Researcher: The target is a bacterial CdiI immunity protein domain-containing protein, possibly just one domain of it: MTIPDHLRRHSTRQAIDALAARFDLPNHPGMQDWEWEVADPSRLDEFIAAYEAGGLSEDERFTLMETIIQSFEDGDQAPERDPRWAHVLGLLDRNVGLHGPSIWYWSAPENDARRETFRVSLTIRDVLAKHRAWLQR

The starting design is an 85-residue minibinder: GLREAFRDAIRAIAEAGDLDALIREARRNVEEAKKELREFSEEEQRAFYAAIEELLERMPDLPKPEARLLILEAFRKYKEREAAQ

Folding the sequences together gives this model.
Amino acid sequence: MTIPDHLRRHSTRQAIDALAARFDLPNHPGMQDWEWEVADPSRLDEFIAAYEAGGLSEDERFTLMETIIQSFEDGDQAPERDPRWAHVLGLLDRNVGLHGPSIWYWSAPENDARRETFRVSLTIRDVLAKHRAWLQR
Amino acid sequence: GLREAFRDAIRAIAEAGDLDALIREARRNVEEAKKELREFSEEEQRAFYAAIEELLERMPDLPKPEARLLILEAFRKYKEREAAQ
């Protein structure tokens, strides 16, 4: 099943360059999956604080949020056990226009029981359900 | 070298009797494996993403995130063996 066209979004080179410089993260031309590569559960406080401080472009906020979600996915603890995860779900819920692509992707709406879903899917699916009409339009 | 190790890993993955078990193990190791990833050389990076594409071509029903986990685990094992030499 294909992602609806209005939910299609990807990180821009400009946003990746800005965030990599800000956080002193690796940034090589061949990094196809930059957000996945640089995600780091130990830096979640720093990433979330930067998202909330303001001053980021929409592309930077989109890309940083992808990094934040992947950081929860990579962590040792189930995301729902971390109070910061509830806060991030609130950010997604209040910013569906920007993060709709992320809400769809991380909900893994077409995964079946033979494949493991994302650990974050369990709770992001609640955000998807709340905004279903907008996301599926 | 690394490309040969990825080729061997892809063969093992494609012939696995319990793919879900391989994915679960790779997921358990992801935090450690990503430490190796953060020191990617340009050559290693090219080999890594090429291996993901090769695995997806061989197993087109495998979602990319799972293919990526499996190749990351292969990379972790390669670096572990390299360090032991």

How does it sit?

Modeller: Every structure and outcome here is a model's prediction, with no experimental measurement behind it. The binder's second, third and fourth helices gather around target Trp36, touching it through Lys34, Leu37, Phe48, Arg68 and Leu72. Binder Tyr49 hydrogen bonds to target Glu37 and the backbone of target Asp33. Binder Lys64 and Arg68 form salt bridges with that aspartate, while binder Lys34 pairs with target Asp74.

Researcher: What happens with Glu36Leu, Phe40Met and Arg68Tyr in the binder?

Modeller: The candidate ranks far lower than the start, our baseline. Originally, binder Glu36 has no steady contact, Phe40 rests against target Glu37, and Arg68 links target Asp33 and Trp36. The candidate has no reliable pose, so its contacts are unknown, and no single substitution can be blamed.

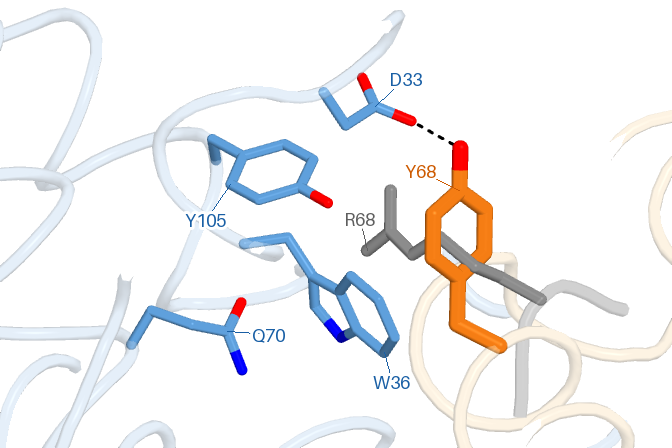
Arg68Tyr is shown with the old side chain gray, the new one orange, and target Asp33, Trp36, Gln70 and Tyr105 blue. In every panel, a dashed line is a polar contact in that particular model; only those that persist from model to model count as bonds in the text.

Researcher: And Asp61Pro with Leu62His?

Modeller: Predicted binding is much weaker, and the placement becomes uncertain. In this binder loop, Asp61 only grazes target Arg115 and Leu62 has no lasting target partner, so contacts explain little. Proline might distort the loop.

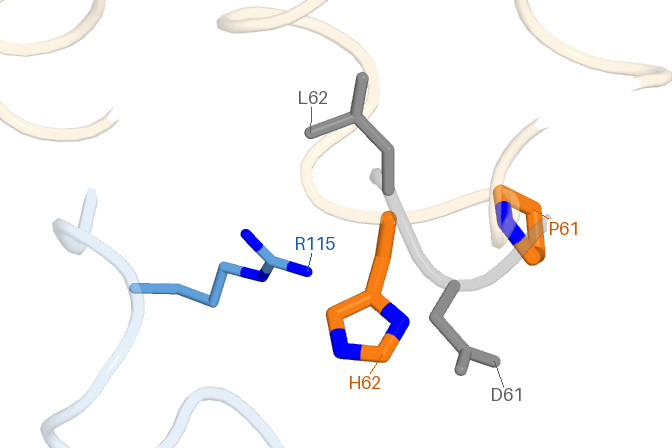
Asp61Pro and Leu62His are overlaid on the earlier pose near target Arg115.

Researcher: What about Tyr49Phe alone?

Modeller: The predicted effect is strongly negative. Phenylalanine keeps the ring on the third helix but lacks the hydroxyl that can bond to target Glu37 and the Asp33 backbone. No dependable pose emerges, suggesting that this polar tip helps locate the binder.

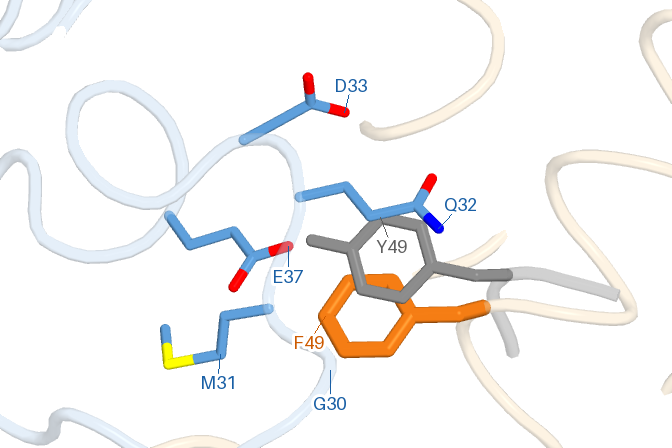
Tyr49Phe appears beside target Gln32, Asp33 and Glu37.

Researcher: How do Gln45Tyr, Glu66Gln and Arg68Tyr fare?

Modeller: They rank far below the baseline. Binder Tyr45 still lies against target Gly30 and Met31, exchanging a backbone hydrogen bond for one to target Glu37, and position 66 stays peripheral. Tyr68 replaces the salt bridge to target Asp33 with a hydrogen bond, while binder Tyr49 stops packing against that aspartate. This disturbance may contribute to the loss.

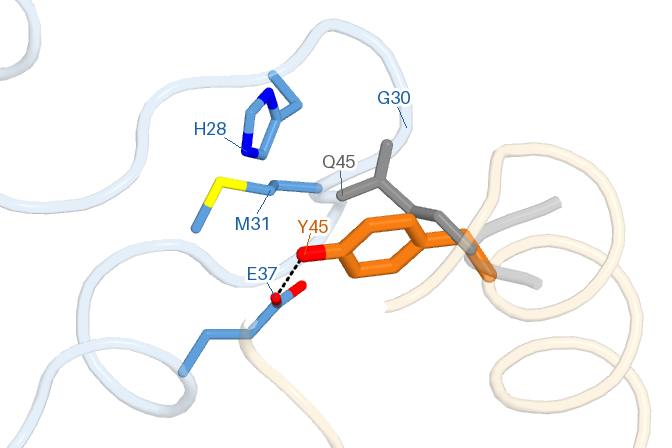
Gln45Tyr is drawn with target His28, Gly30, Met31 and Glu37.

Researcher: What do Phe40Ala and Glu66Asn do?

Modeller: This candidate ranks higher and becomes the baseline. Alanine in the binder's loop gives up phenylalanine's contact with target Glu37. On the fourth helix, Asn66 skims target Thr117, whereas glutamate skimmed Arg115 and Glu116. These contacts don't explain the gain, and neither substitution is tested alone.

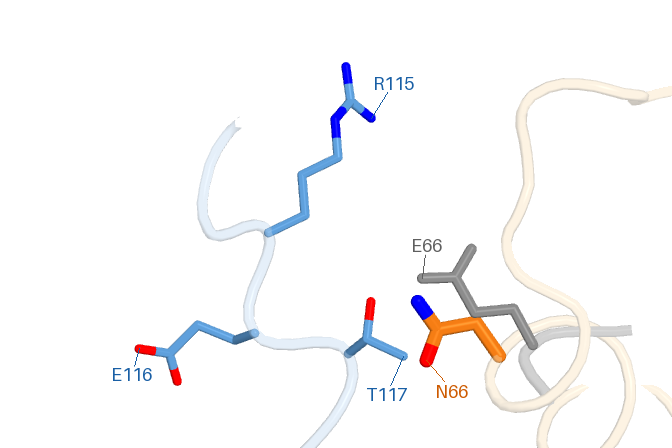
Glu66Asn is shown near target Arg115, Glu116 and Thr117.

Researcher: From there, what about Tyr49His and Arg68Phe?

Modeller: The pair is far inferior by the score, with no trustworthy pose. Histidine may be too short to reproduce tyrosine's hydrogen bonds to target Asp33 and Glu37, and phenylalanine cannot keep arginine's salt bridge. Both alter the same acidic patch.

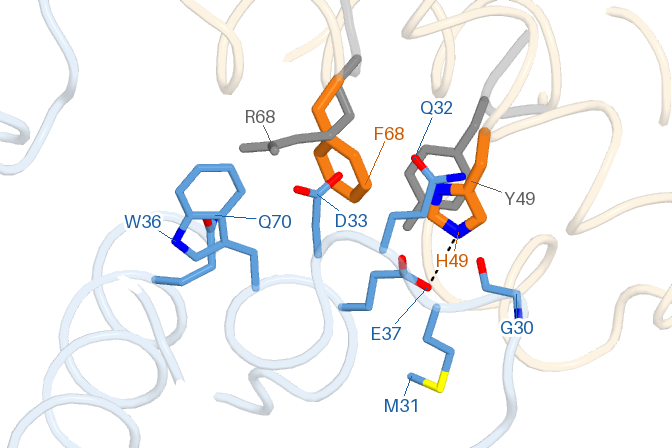
Tyr49His and Arg68Phe appear with target Asp33, Trp36 and Glu37.

Researcher: And Arg27Ala, Glu31Phe and Lys34His, on the second helix?

Modeller: Predicted binding is far weaker, and the new contacts are unresolved. In the baseline, Arg27 touches target Arg119 and Glu31 touches target Pro41. Lys34 bonds to the backbone of target Trp36 and pairs with target Asp74. A shorter, mostly neutral histidine probably struggles to do both, though its effect isn't isolated.

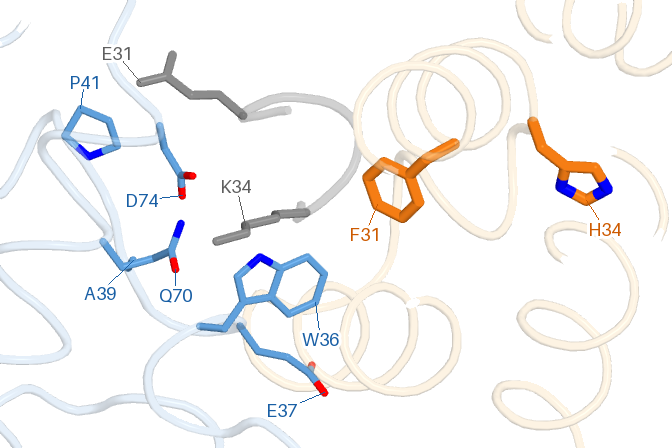
Lys34His and Glu31Phe are superimposed on the earlier pose beside target Trp36, Pro41 and Asp74.

Researcher: What comes of Glu53Asp with Leu72Ala?

Modeller: The ranking is essentially unchanged, so neither is carried forward. Binder position 53 has no steady target contact with either acid. Ala72 still touches target Trp36, suggesting that leucine's full bulk is unnecessary there.

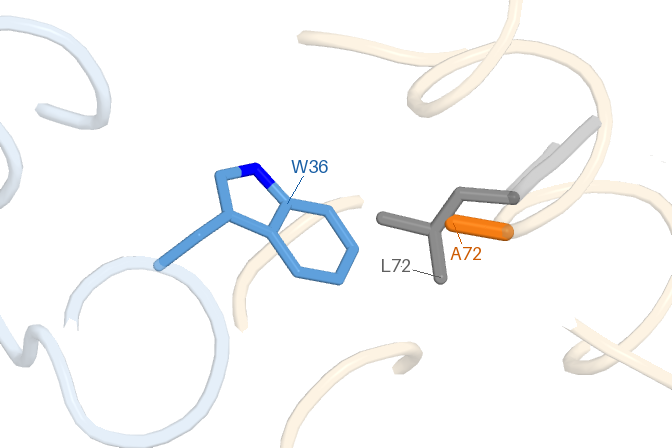
Leu72Ala is drawn beside target Trp36.

Researcher: How about Arg38Asn, Tyr49Met and Arg68Tyr?

Modeller: That candidate ranks much lower and cannot be placed reliably. Baseline Arg38 hydrogen bonds to the backbone of target Glu37, which asparagine may not reach. Met49 lacks tyrosine's hydroxyl and Tyr68 lacks arginine's charge, so polar links to target Asp33 and Glu37 may fail together.

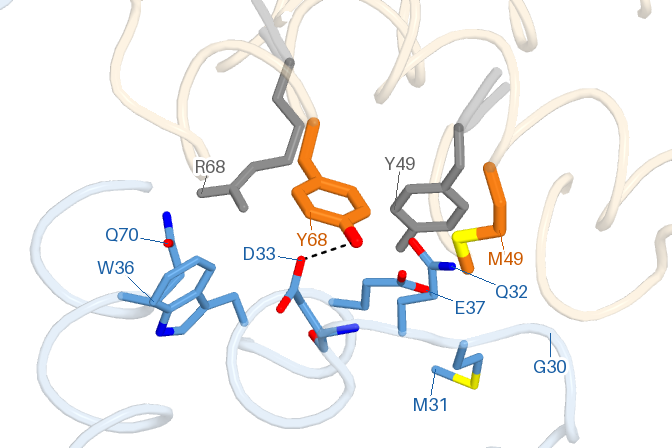
Tyr49Met and Arg68Tyr are shown with target Asp33, Trp36 and Glu37.

Researcher: And Leu37Pro, Glu42Lys and Tyr49Trp?

Modeller: Their predicted effect is sharply negative, leaving the pose in doubt. Binder Leu37 normally lies against target Trp36 and Glu37, while Glu42 only brushes target Pro29. Proline could disrupt the second helix, and tryptophan is unlikely to match Tyr49's hydrogen bonding geometry.

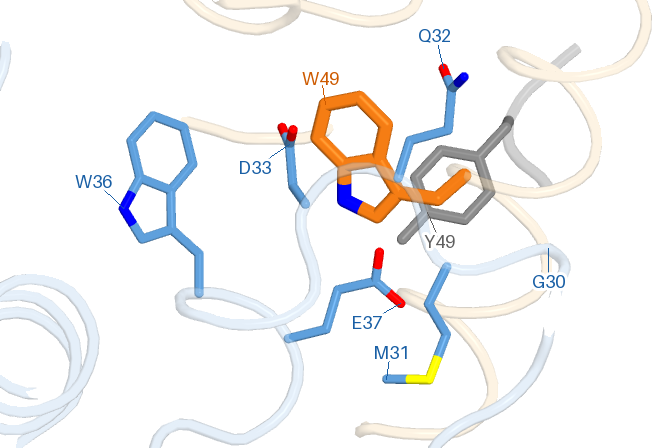
Tyr49Trp appears among target Gln32, Asp33, Trp36 and Glu37.

Researcher: What about Gln45Lys, Phe48Trp and Lys64Arg?

Modeller: By the score, this is much inferior. In the baseline, Gln45 bonds to target Glu37, Phe48 meets target Trp36, and Lys64 pairs with target Asp33. A larger ring at 48 might crowd the interface, but without a credible pose that remains a guess.

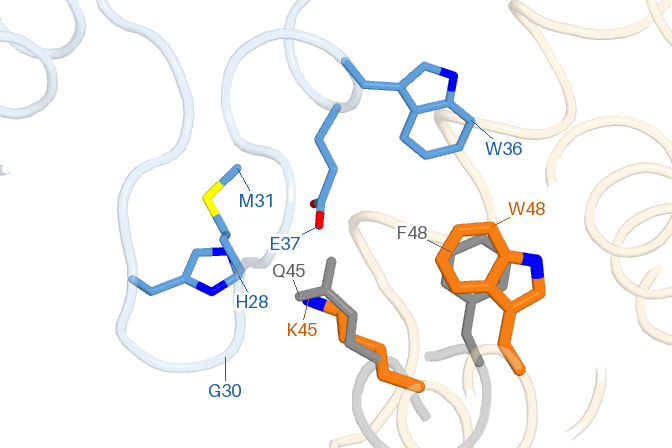
Gln45Lys and Phe48Trp are drawn with target Gly30, Trp36 and Glu37.

Researcher: How does Tyr49Phe fare on this baseline?

Modeller: It again ranks far lower, with no settled placement. The same result in another background strengthens the inference that the hydroxyl's bonds to target Glu37 and the Asp33 backbone matter.

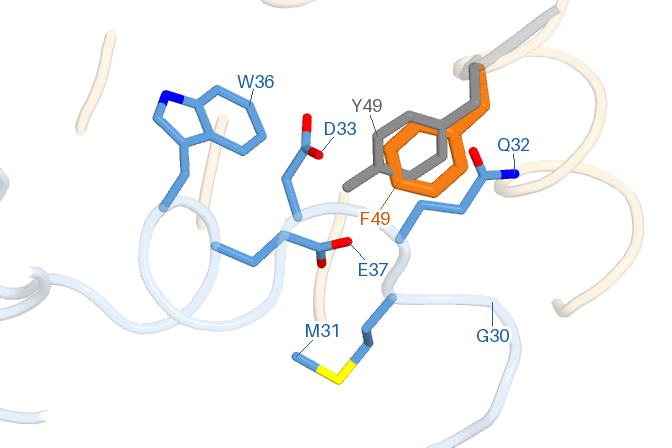
Tyr49Phe is overlaid on the earlier pose near target Asp33, Trp36 and Glu37.

Researcher: And Lys64Glu with Arg68Phe?

Modeller: Binding is predicted to be much weaker. Both original side chains offer positive charge to target Asp33. The substitutions reverse one charge and remove the other, plausibly turning attraction into repulsion, although the new arrangement is uncertain.

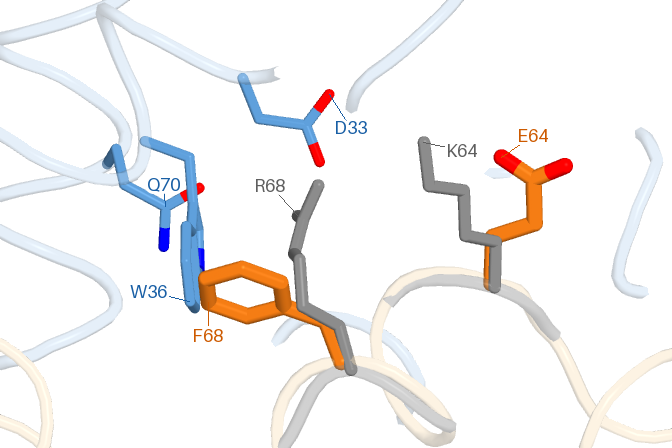
Lys64Glu and Arg68Phe are laid onto the earlier pose beside target Asp33, Trp36 and Gln70.

Researcher: What do Arg38His and Leu72Met give?

Modeller: They give a large negative predicted effect and no clear pose. Histidine may lose arginine's reach to the backbone of target Glu37, and methionine may fit less well than leucine against target Trp36. Tolerance of alanine at 72 doesn't show that a longer side chain is harmless.

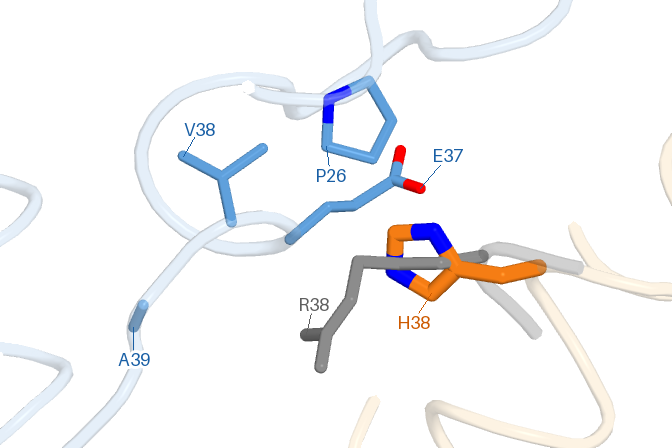
Arg38His is shown with target Pro26, Glu37, Val38 and Ala39.

Researcher: What about Gln45Tyr by itself?

Modeller: Predicted binding is stronger, and this becomes the baseline. Tyrosine keeps glutamine's contact with target Gly30 and its hydrogen bond to target Glu37, while also reaching target His28. Binder Arg38 regains a bond to the backbone of target Ala39. These additions may explain the gain, and they suggest that the earlier candidate containing Tyr45 suffered from its other substitutions or its background.

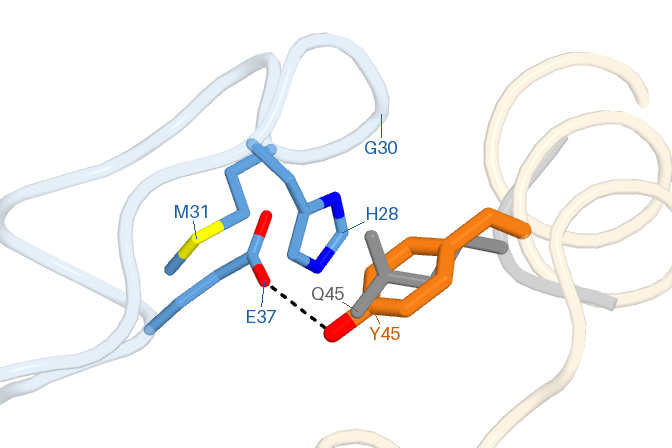
Gln45Tyr appears beside target His28, Gly30, Met31 and Glu37.

Researcher: And Ala33Ser with Arg68Tyr?

Modeller: The candidate ranks far lower. Binder position 33 has no steady target contact before or after. Tyr68 still touches target Trp36 but trades the salt bridge to target Asp33 for a hydrogen bond, and binder Tyr49 loses its hold on that aspartate. The new ring may unsettle Tyr49, though serine could also affect the fold.

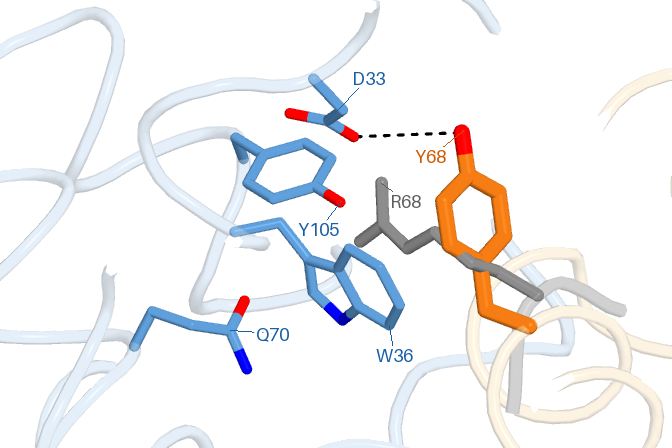
Arg68Tyr is drawn with target Asp33, Trp36, Gln70 and Tyr105.

Researcher: How do Glu31Asn, Tyr45Ser and Arg68Met fare?

Modeller: Together they are superior by the score, and all are carried forward. Asn31 keeps contact with target Pro41, removes a negative charge near target Asp76, and bonds to the backbone of target Asp74. Ser45 retains only the contact with target Gly30. Flexible Met68 lies against target Asp33 and Trp36, although the salt bridges from binder positions 64 and 68 disappear. Binder Arg38 gains packing against target Pro26, Glu37 and Val38. Reduced repulsion and new packing may outweigh the losses, but credit belongs to the combination.

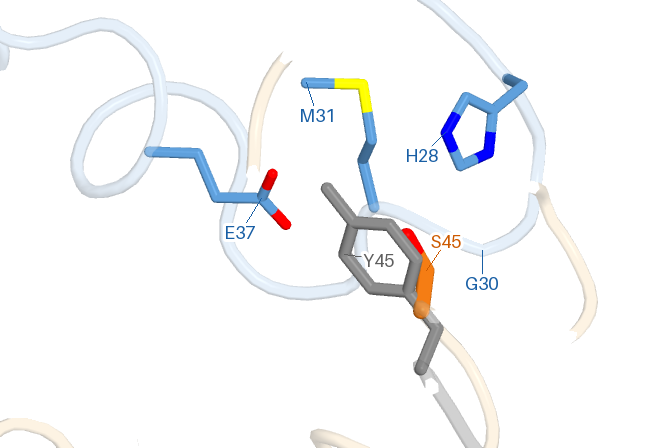
Tyr45Ser is shown beside target His28, Gly30, Met31 and Glu37.

Researcher: What about Arg27Leu, Tyr49Phe and Pro65Ile?

Modeller: The predicted effect is heavily negative. Leu27 loses arginine's salt bridge to target Glu73, while Ile65 touches target Phe118 as proline did. Phe49 stays against target Gln32 and Asp33 but loses tyrosine's hydrogen bonds, and both it and binder Arg38 let go of target Glu37. That fits the results for Tyr49Phe alone, though the other substitutions may contribute.

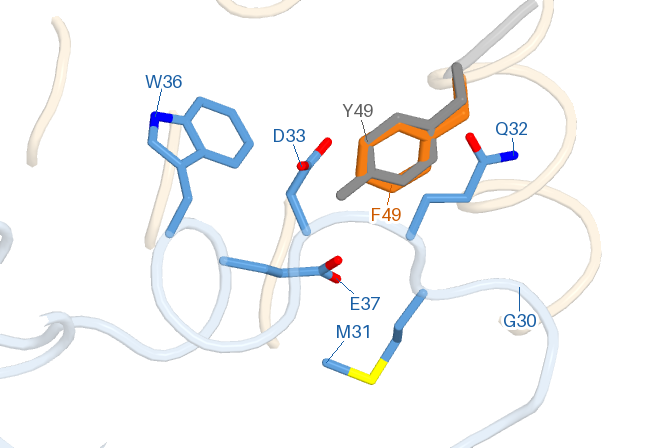
Tyr49Phe appears with target Met31, Gln32, Asp33 and Glu37.

Researcher: Which design ranks highest overall?

Modeller: The one carrying Glu31Asn, Phe40Ala, Gln45Ser, Glu66Asn and Arg68Met relative to the start. It ranks far higher than the start, and its interface is predicted with confidence. Its sequence is: GLREAFRDAIRAIAEAGDLDALIREARRNVNEAKKELREASEEESRAFYAAIEELLERMPDLPKPNAMLLILEAFRKYKEREAAQ

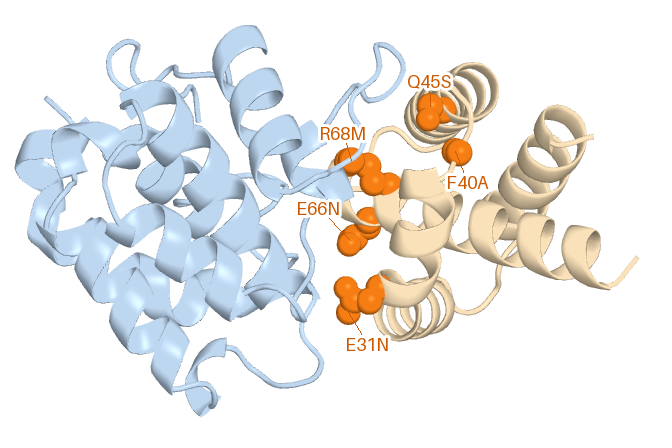
The whole final complex shows the target in pale blue and the binder in pale orange, with side chains that differ from the start as orange spheres.

Researcher: What does this target want from a binder?

Modeller: The predictions most clearly favor tyrosine at binder position 49, with its ring against the target's Met31 to Asp33 loop and hydrogen bonds to target Glu37 and the Asp33 backbone. They also favor a hydrophobic surround for target Trp36, supplied by binder Leu37, Phe48, Met68 and Leu72, with alanine tolerated at 72. Long, positive side chains at binder positions 34 and 38 appear to suit the target's backbone and its Asp74 and Asp40, while binder Arg27 pairs with target Glu73.

A neutral polar residue at binder position 31 seems suited to the acidic surface nearby. At 45, tyrosine helps alone and serine is accepted in combination. Position 68 need not be charged, but every candidate with an aromatic ring there ranks far lower, always alongside other substitutions. The predictions argue most firmly against replacing Tyr49, and more tentatively against rings at 68, negative charge at 64, shorter side chains at 34 or 38, and proline within the second helix.